A helical minibinder against a Bacteroidota PIN domain protein

The surface covered by the binder, on a PIN domain-containing protein from Bacteroidota, was largely helical, with a stretch of strand alongside. It mixed aliphatic and aromatic side chains with scattered polar and acidic groups. Target and binder were modeled together, so every structure and binding outcome described here is a prediction and not a measurement.

Target sequence: MRFVFDANILMAILIGGRAFHKVILASLDVLTPDFALTELDKYSELIVEKSKLDWPAHRQYAHFIFSKLTVTPRYLVESENVEKAARLIADIDPKDISYLALAIQTDAILITRDKPIVEAARRRGFRRILLYDEFLRLYS

Starting sequence of the 64-residue binder: MEEIEDLLELFLNFFKGSKEAKNFKKYFKAWLNNPKASEEDFLEYLKIYFKFMKKFFMGEDDEQ

Structure prediction before any mutation:
């Protein structure tokens, strides 16, 4: 079973790094699109500051997290799947298209905190989507 | 091609023995076999990741 995490979830993991998160990433197949890295890069200093770790300690933690994560290049996602994702959620938030398209492409479950995205996708027939709280209840 | 090979070697060494190192090799092969993916597409992926890696993993952008 594969999962797609969005940048918001990855940011929370990088800020609040708990042993539980390490176990999830070590035991589950978690993907994120390369778009997520461009989002995380905007907040790199804030992430480390909020983690309450110095840079060497945070680097060690981040190295572990990303050694277990799959960052998928955008060129591996078929345009057909990008178009499917856009039809499902572009009117809600076009920034989330890349995450949903990757989930479609890889037959994964998209995990997000964005309730409007989850509600719209489900209403429009896409069922491989969970709120983060739902995911934690089911897979932890 | 030389820039791609240099960046790829950096990533393979940094993530040596990990799932992500295997992923980089897989993505390189996938790019070589994808007639619609250009050299620029794979290089852009590596540059995005390298920029992120330098800041988060290597700390080279810190001017503390």
């Amino acid at each position: 079973m594969r999962f797609v995490f969005d940048a918001n979830i990855l940011m929370a993991i990088l800020i609040g790094g708990r042993a539980f998160h390490k176990v999830i990433l070590a035991s589950l197949d978690v993907l994120t699109p390369d778009f997520a890295l461009t989002e995380l890069d905007k907040y790199s200093e804030l992430i480390v500051e909020k983690s309450k770790l110095d840079w060497p300690a945070h680097r060690q933690y981040a190295h572990f997290i990303f050694s277990k994560l799959t960052v998928t290049p955008r060129y591996l996602v078929e345009s057909e799947n990008v178009e499917k994702a856009a039809r499902l959620i572009a009117d809600i938030d076009p920034k989330d298209i890349s995450y949903l398209a990757l989930a479609i492409q890889t037959d994964a479950i998209l995990i997000t905190r964005d309730k409007p995205i989850v509600e719209a996708a489900r209403r429009r027939g896409f069922r491989r989507i969970l709120l983060y709280d739902e995911f934690l209840r089911l897979y932890s | 091609m030389e820039e791609i090979e240099d960046l790829l070697e950096l990533f393979l060494n940094f993530f040596k023995g990990s799932k992500e190192a295997k992923n980089f090799k897989k993505y390189f092969k996938a790019w070589l076999n994808n007639p619609k993916a250009s050299e620029e597409d794979f290089l852009e992926y590596l540059k995005i990741y390298f920029k992120f890696m330098k800041k988060f993993f290597m700390g080279e952008d810190d001017e503390q």

At the outset, binder Phe14 and Phe15 in helix 1 lay against target His63, while helix 2 ran past target Thr70 and Pro73. Helix 3 extended from target Tyr75 across Leu37 to Phe66. All mutations were in the binder, and each mutant was compared with the parent sequence, meaning the best design up to that point.

The F42L mutant was about equal to the parent sequence as a predicted binder. Leucine rested on target Tyr75 as the phenylalanine in helix 3 had done, suggesting that this contact did not need a second aromatic ring. The mutation was not kept.

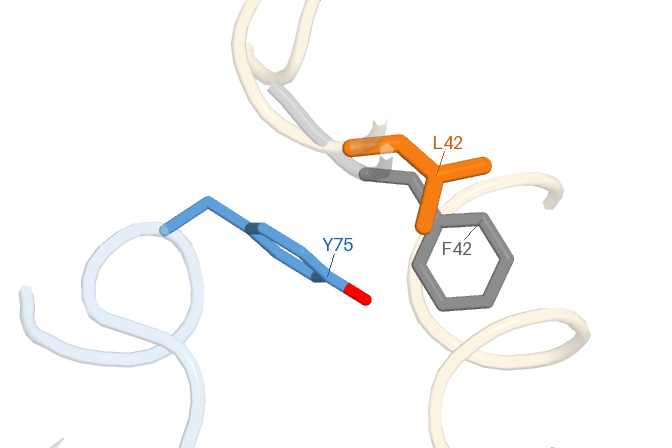
F42L beside target Tyr75, with the old side chain in gray, the new one in orange and target residues in blue. Here and below, any dashes link polar atoms that lie close in one sampled model; the text goes by what most predictions agree on, which may be fewer bonds.

F14N+Y45R+D62K gave a poorer predicted binder and was dropped. Binder Phe14 had packed against target His63, Tyr45 had covered target Asp34 and Val71 through Pro73, and Asp62 in the tail had lacked a stable partner. The mutant could not be placed reliably on the target. Losing two interface rings was a plausible cause, but no single mutation could be blamed.

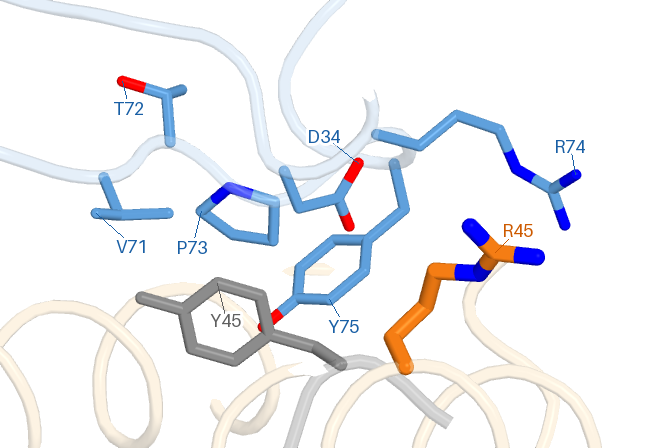
Y45R with target Asp34, Val71, Thr72, Pro73, Arg74 and Tyr75.

E20D left predicted binding essentially unchanged and was not adopted. In helix 2, binder Glu20 had only grazed target Phe66, Ser67 and Leu69 through Val71. The shorter aspartate kept the negative charge and made no lasting contact, so neither acid appeared to contribute much.

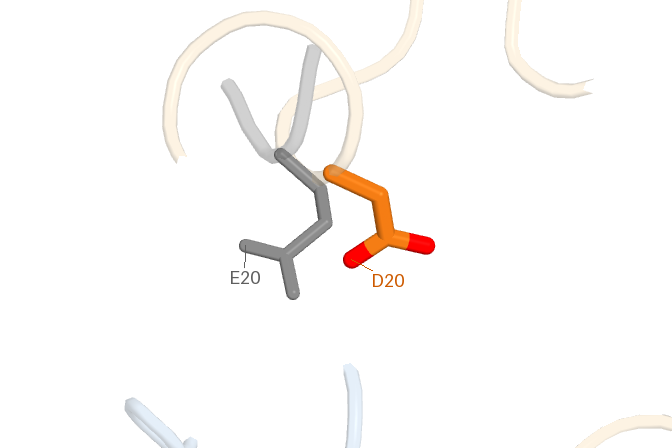
E20D, with the old binder laid onto the new pose and no target residue near enough to draw.

The F14H+F42I+Y49E mutant was a poorer predicted binder and was discarded. It replaced the binder rings that had met target His63 (Phe14), Tyr75 (Phe42), and Leu37 and Val71 (Tyr49). A carboxylate would be expected to suit that last, nonpolar pair badly, but the modeled pose was too uncertain to show new contacts, and the three effects could not be separated.

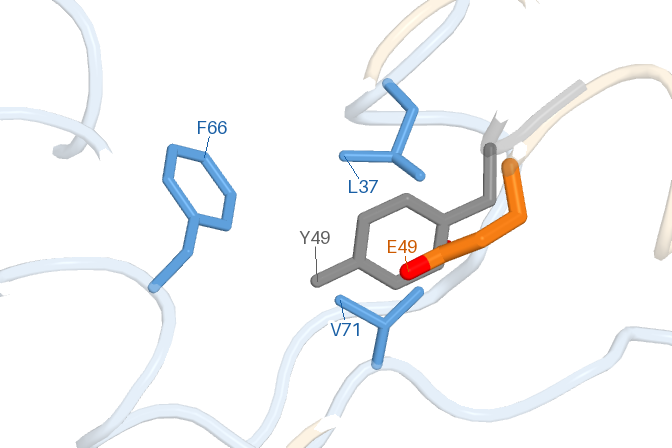
Y49E with target Leu37, Phe66 and Val71.

With N23A, predicted binding stayed about level. Alanine in helix 2 still touched target Thr70 but lost the hydrogen bond that asparagine had made to it, while binder Lys19 gained contacts with target Leu28, Ser67 and Lys68. Either the bond mattered little or those gains offset it. The parent sequence stood.

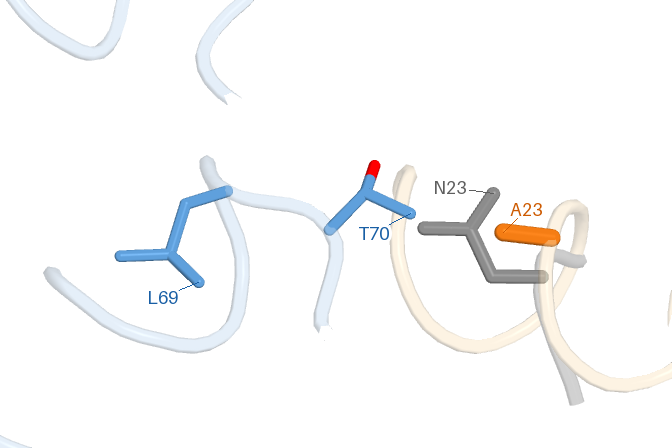
N23A with target Leu69 and Thr70.

E20A produced a far better predicted binder and became the parent sequence. Where glutamate had merely brushed the surface, Ala20 packed against target Ser67 and formed a backbone-to-backbone hydrogen bond with it. Neighboring binder Lys19 also bonded to the Ser67 backbone and packed on target Lys68. Further away, binder Phe56 reached target Leu14, though Lys55 lost its salt bridge to target Asp41. Since aspartate had brought no benefit, a small, uncharged side chain was probably what let the two main chains settle together.

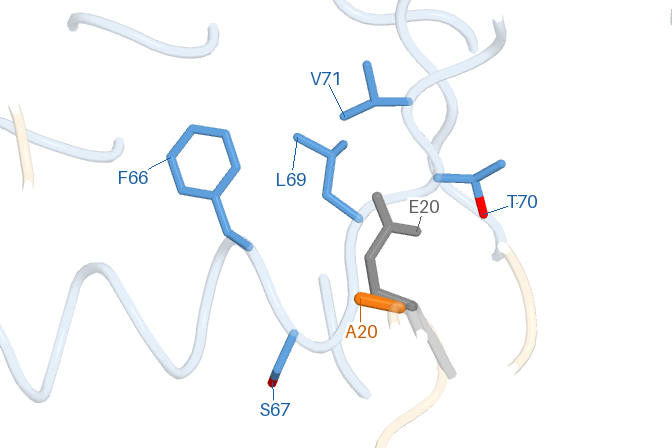
E20A with target Phe66, Ser67, Leu69, Thr70 and Val71.

Y45V made the design a poorer predicted binder and was rejected. Tyrosine in helix 3 had spanned target Asp34, Val71 and Pro73 and hydrogen-bonded to the Val71 backbone, whereas valine touched only Pro73 and Tyr75. Binder Tyr49 took up a bond to Val71, and Phe56 traded target Leu14 and His58 for Leu40. These adjustments apparently could not replace the reach and hydroxyl group of Tyr45.

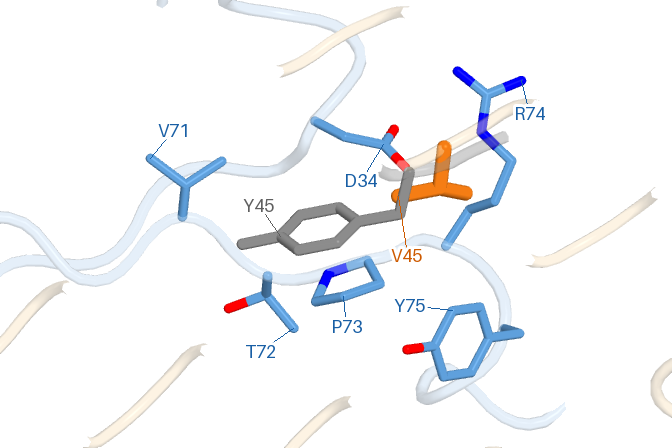
Y45V with target Asp34 and Val71 through Tyr75.

A37I yielded a better predicted binder and was carried forward alongside E20A. This residue, in the loop before helix 3, packed on target Tyr75 both before and after the mutation. No new partner explained the gain, though the larger hydrophobic side chain may have covered the ring more fully.

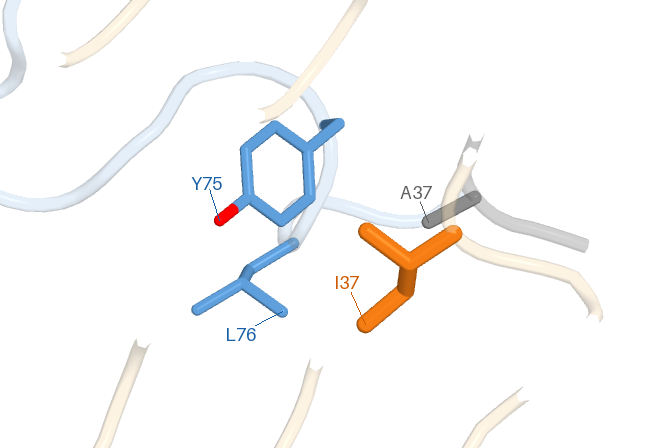
A37I with target Tyr75 and Leu76.

The N23D+A30E+F52M mutant was a better predicted binder and took over as the parent sequence. In helix 2, Asp23 preserved the packing and hydrogen bond to target Thr70, and Glu30 just reached target Leu76, where alanine had had no regular contact. In helix 3, Met52 retained target Leu37 and Phe66 but gave up Leu40 and Asp41. Binder Phe56 picked up Leu40 and Phe66 while leaving target Ala62, and Lys55 lost a hydrogen bond to the Asp41 backbone. Flexible methionine may have made room for Phe56, but none of the three mutations was tested alone.

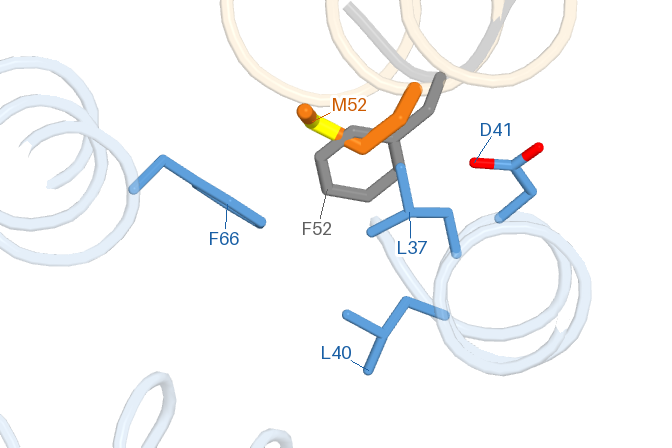
F52M with target Leu37, Leu40, Asp41 and Phe66.

G59N made no real difference to predicted binding and was set aside. Glycine and asparagine alike only skimmed target Trp55 from the tail after helix 3, so the added amide seemed to find nothing useful.

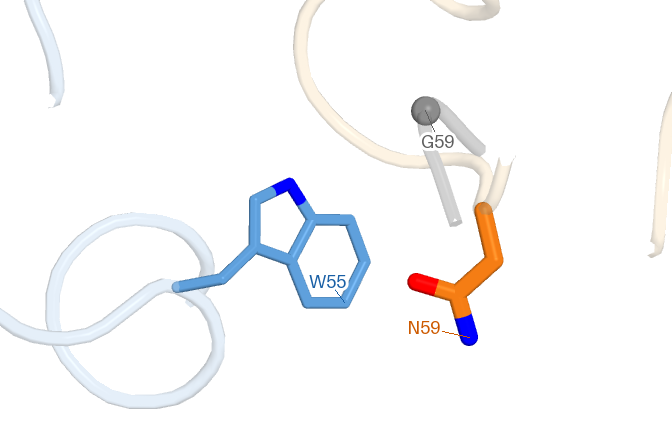
G59N beside target Trp55.

F42V was neither a better nor a poorer predicted binder, and Phe42 stayed. Valine maintained the contact with target Tyr75, and binder Tyr27 gained a hydrogen bond to the target Val71 backbone. Together with F42L, this implied that nonpolar side chains of quite different sizes could serve here.

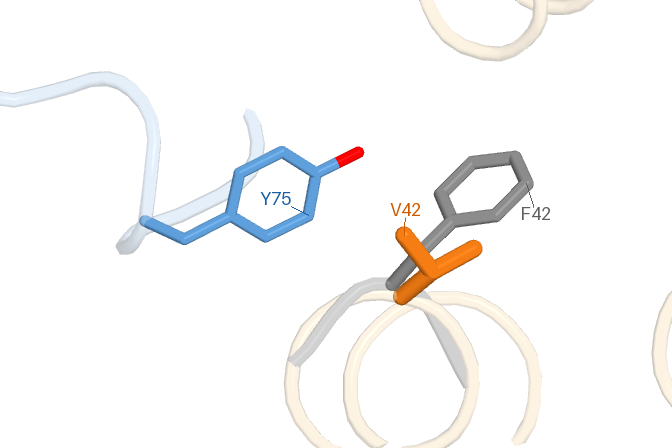
F42V beside target Tyr75.

K19L resulted in a far poorer predicted binder and was not retained. At the start of helix 2, lysine had formed a salt bridge with target Asp29 and hydrogen bonds with the backbones of Ser67 and Lys68. Leucine, lacking the charged amino group, only packed on Ser67. Binder Phe14 also lost target His63, and Phe15 lost target Phe66. New bonds from binder Lys22 and Asp23 to the target backbone at Leu69 and Val71 did not compensate, suggesting that Lys19 had anchored this whole side of the interface.

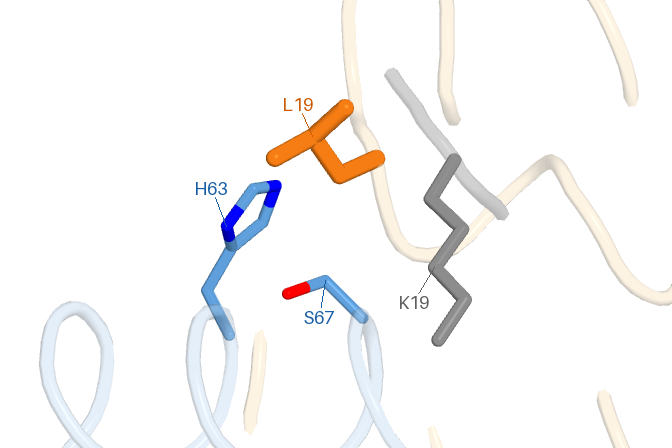
K19L with target His63 and Ser67, the old binder laid onto the new pose.

The E60Q mutant roughly matched the parent sequence in predicted binding and was passed over. Neutral glutamine packed on target Trp55, whereas glutamate had had no consistent partner. A contact made from the presumably mobile tail seemed to be worth little.

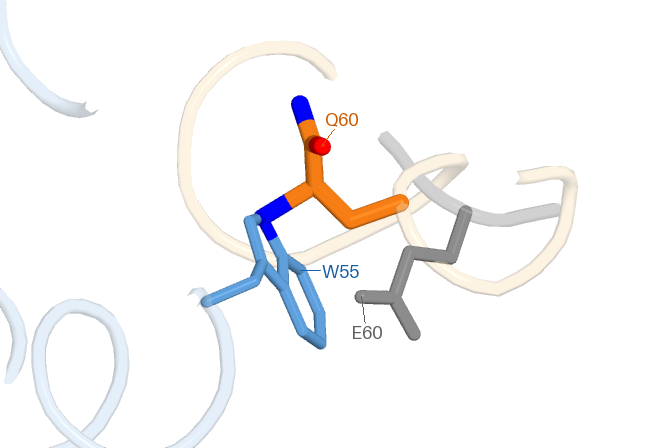
E60Q beside target Trp55.

For K51W, the predicted outcome was much the same as for the parent sequence, which remained in place. Lys51 in helix 3 had by then been only lightly touching target Asp41, and tryptophan packed against that residue. An indole offers little to an acidic side chain, which may be why the added bulk brought no gain.

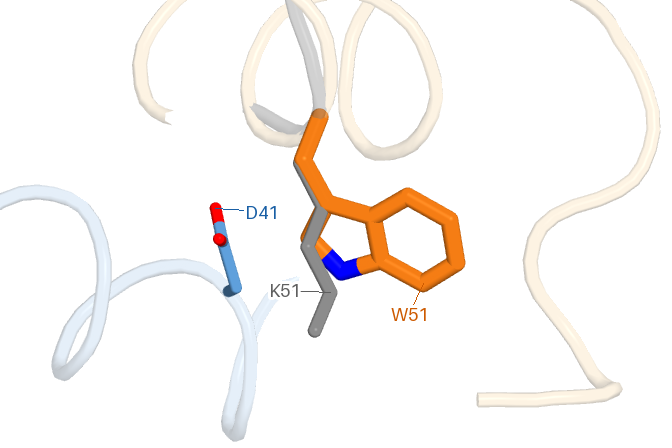
K51W beside target Asp41.

F15L+F56V+F57L gave a far poorer predicted binder and was abandoned. Binder Leu15 kept target His63 and Ser67 but lost Phe66. Binder Phe56 had packed among target Leu14, Leu40, Ser44, Ile47, His58 and Phe66, while valine made only glancing contacts. Binder Leu57 held target Ala62 and His63 but lost Phe66 and Arg59, including a backbone hydrogen bond. Binder Lys51 gained a salt bridge to target Asp41, but the smaller side chains probably left the surface around Phe66 underfilled. Their individual shares were unknown.

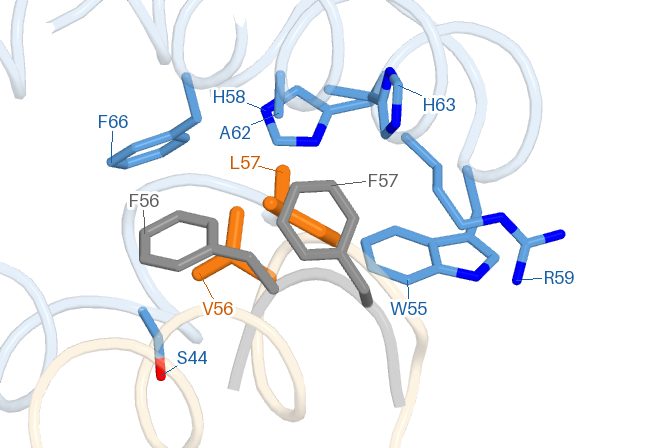
F56V and F57L with target Ser44, Trp55, His58, Arg59, Ala62, His63 and Phe66.

The K51P mutant was a far poorer predicted binder and was not taken up. Proline, like lysine, scarcely met target Asp41, but binder Phe56 lost target Leu14, Leu40 and Phe66, gaining only Val48, while Lys55 regained its salt bridge to Asp41. Because tryptophan had been tolerated, the likely cause lay in the backbone: proline lacks the amide hydrogen that a helix needs and may have distorted helix 3 enough to displace Phe56.

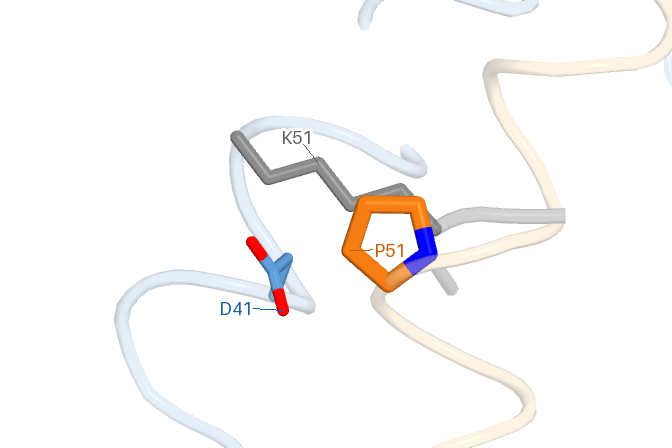
K51P beside target Asp41.

The best design overall carried E20A+N23D+A30E+A37I+F52M. It was a far better predicted binder than the starting design, and its interface was modeled with confidence.

Final sequence: MEEIEDLLELFLNFFKGSKAAKDFKKYFKEWLNNPKISEEDFLEYLKIYFKMMKKFFMGEDDEQ

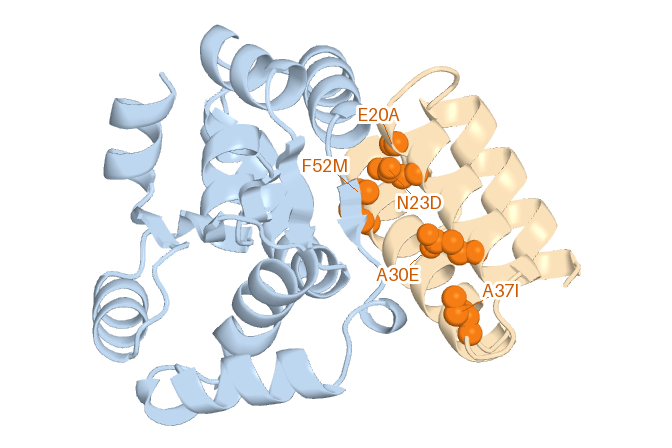
The final complex, with the target in pale blue, the binder in pale orange and side chains that differ from the start as orange spheres.

The predictions favored a binder that paired a close polar fit with broad hydrophobic packing. The polar fit came from lysine at binder position 19, bridging to target Asp29, and a small, neutral residue at 20, against target Ser67. The packing came from tyrosine at 45, reaching target Val71 and Pro73, a larger aliphatic residue at 37 on target Tyr75, and phenylalanines at 15, 56 and 57 around target Phe66, though these three were tested only as a group. Binder Phe14, Tyr49 and Met52 completed the modeled interface, with their separate contributions unresolved.

Position 42 accepted several hydrophobic side chains, position 23 did not require its hydrogen bond, and the substitutions at 59 and 60 mattered little. The predictions argued against leaving an acid at 20, replacing the lysine at 19 with a nonpolar residue, shrinking Tyr45 or the phenylalanine cluster, and placing proline within helix 3, even at a position that hardly met the target.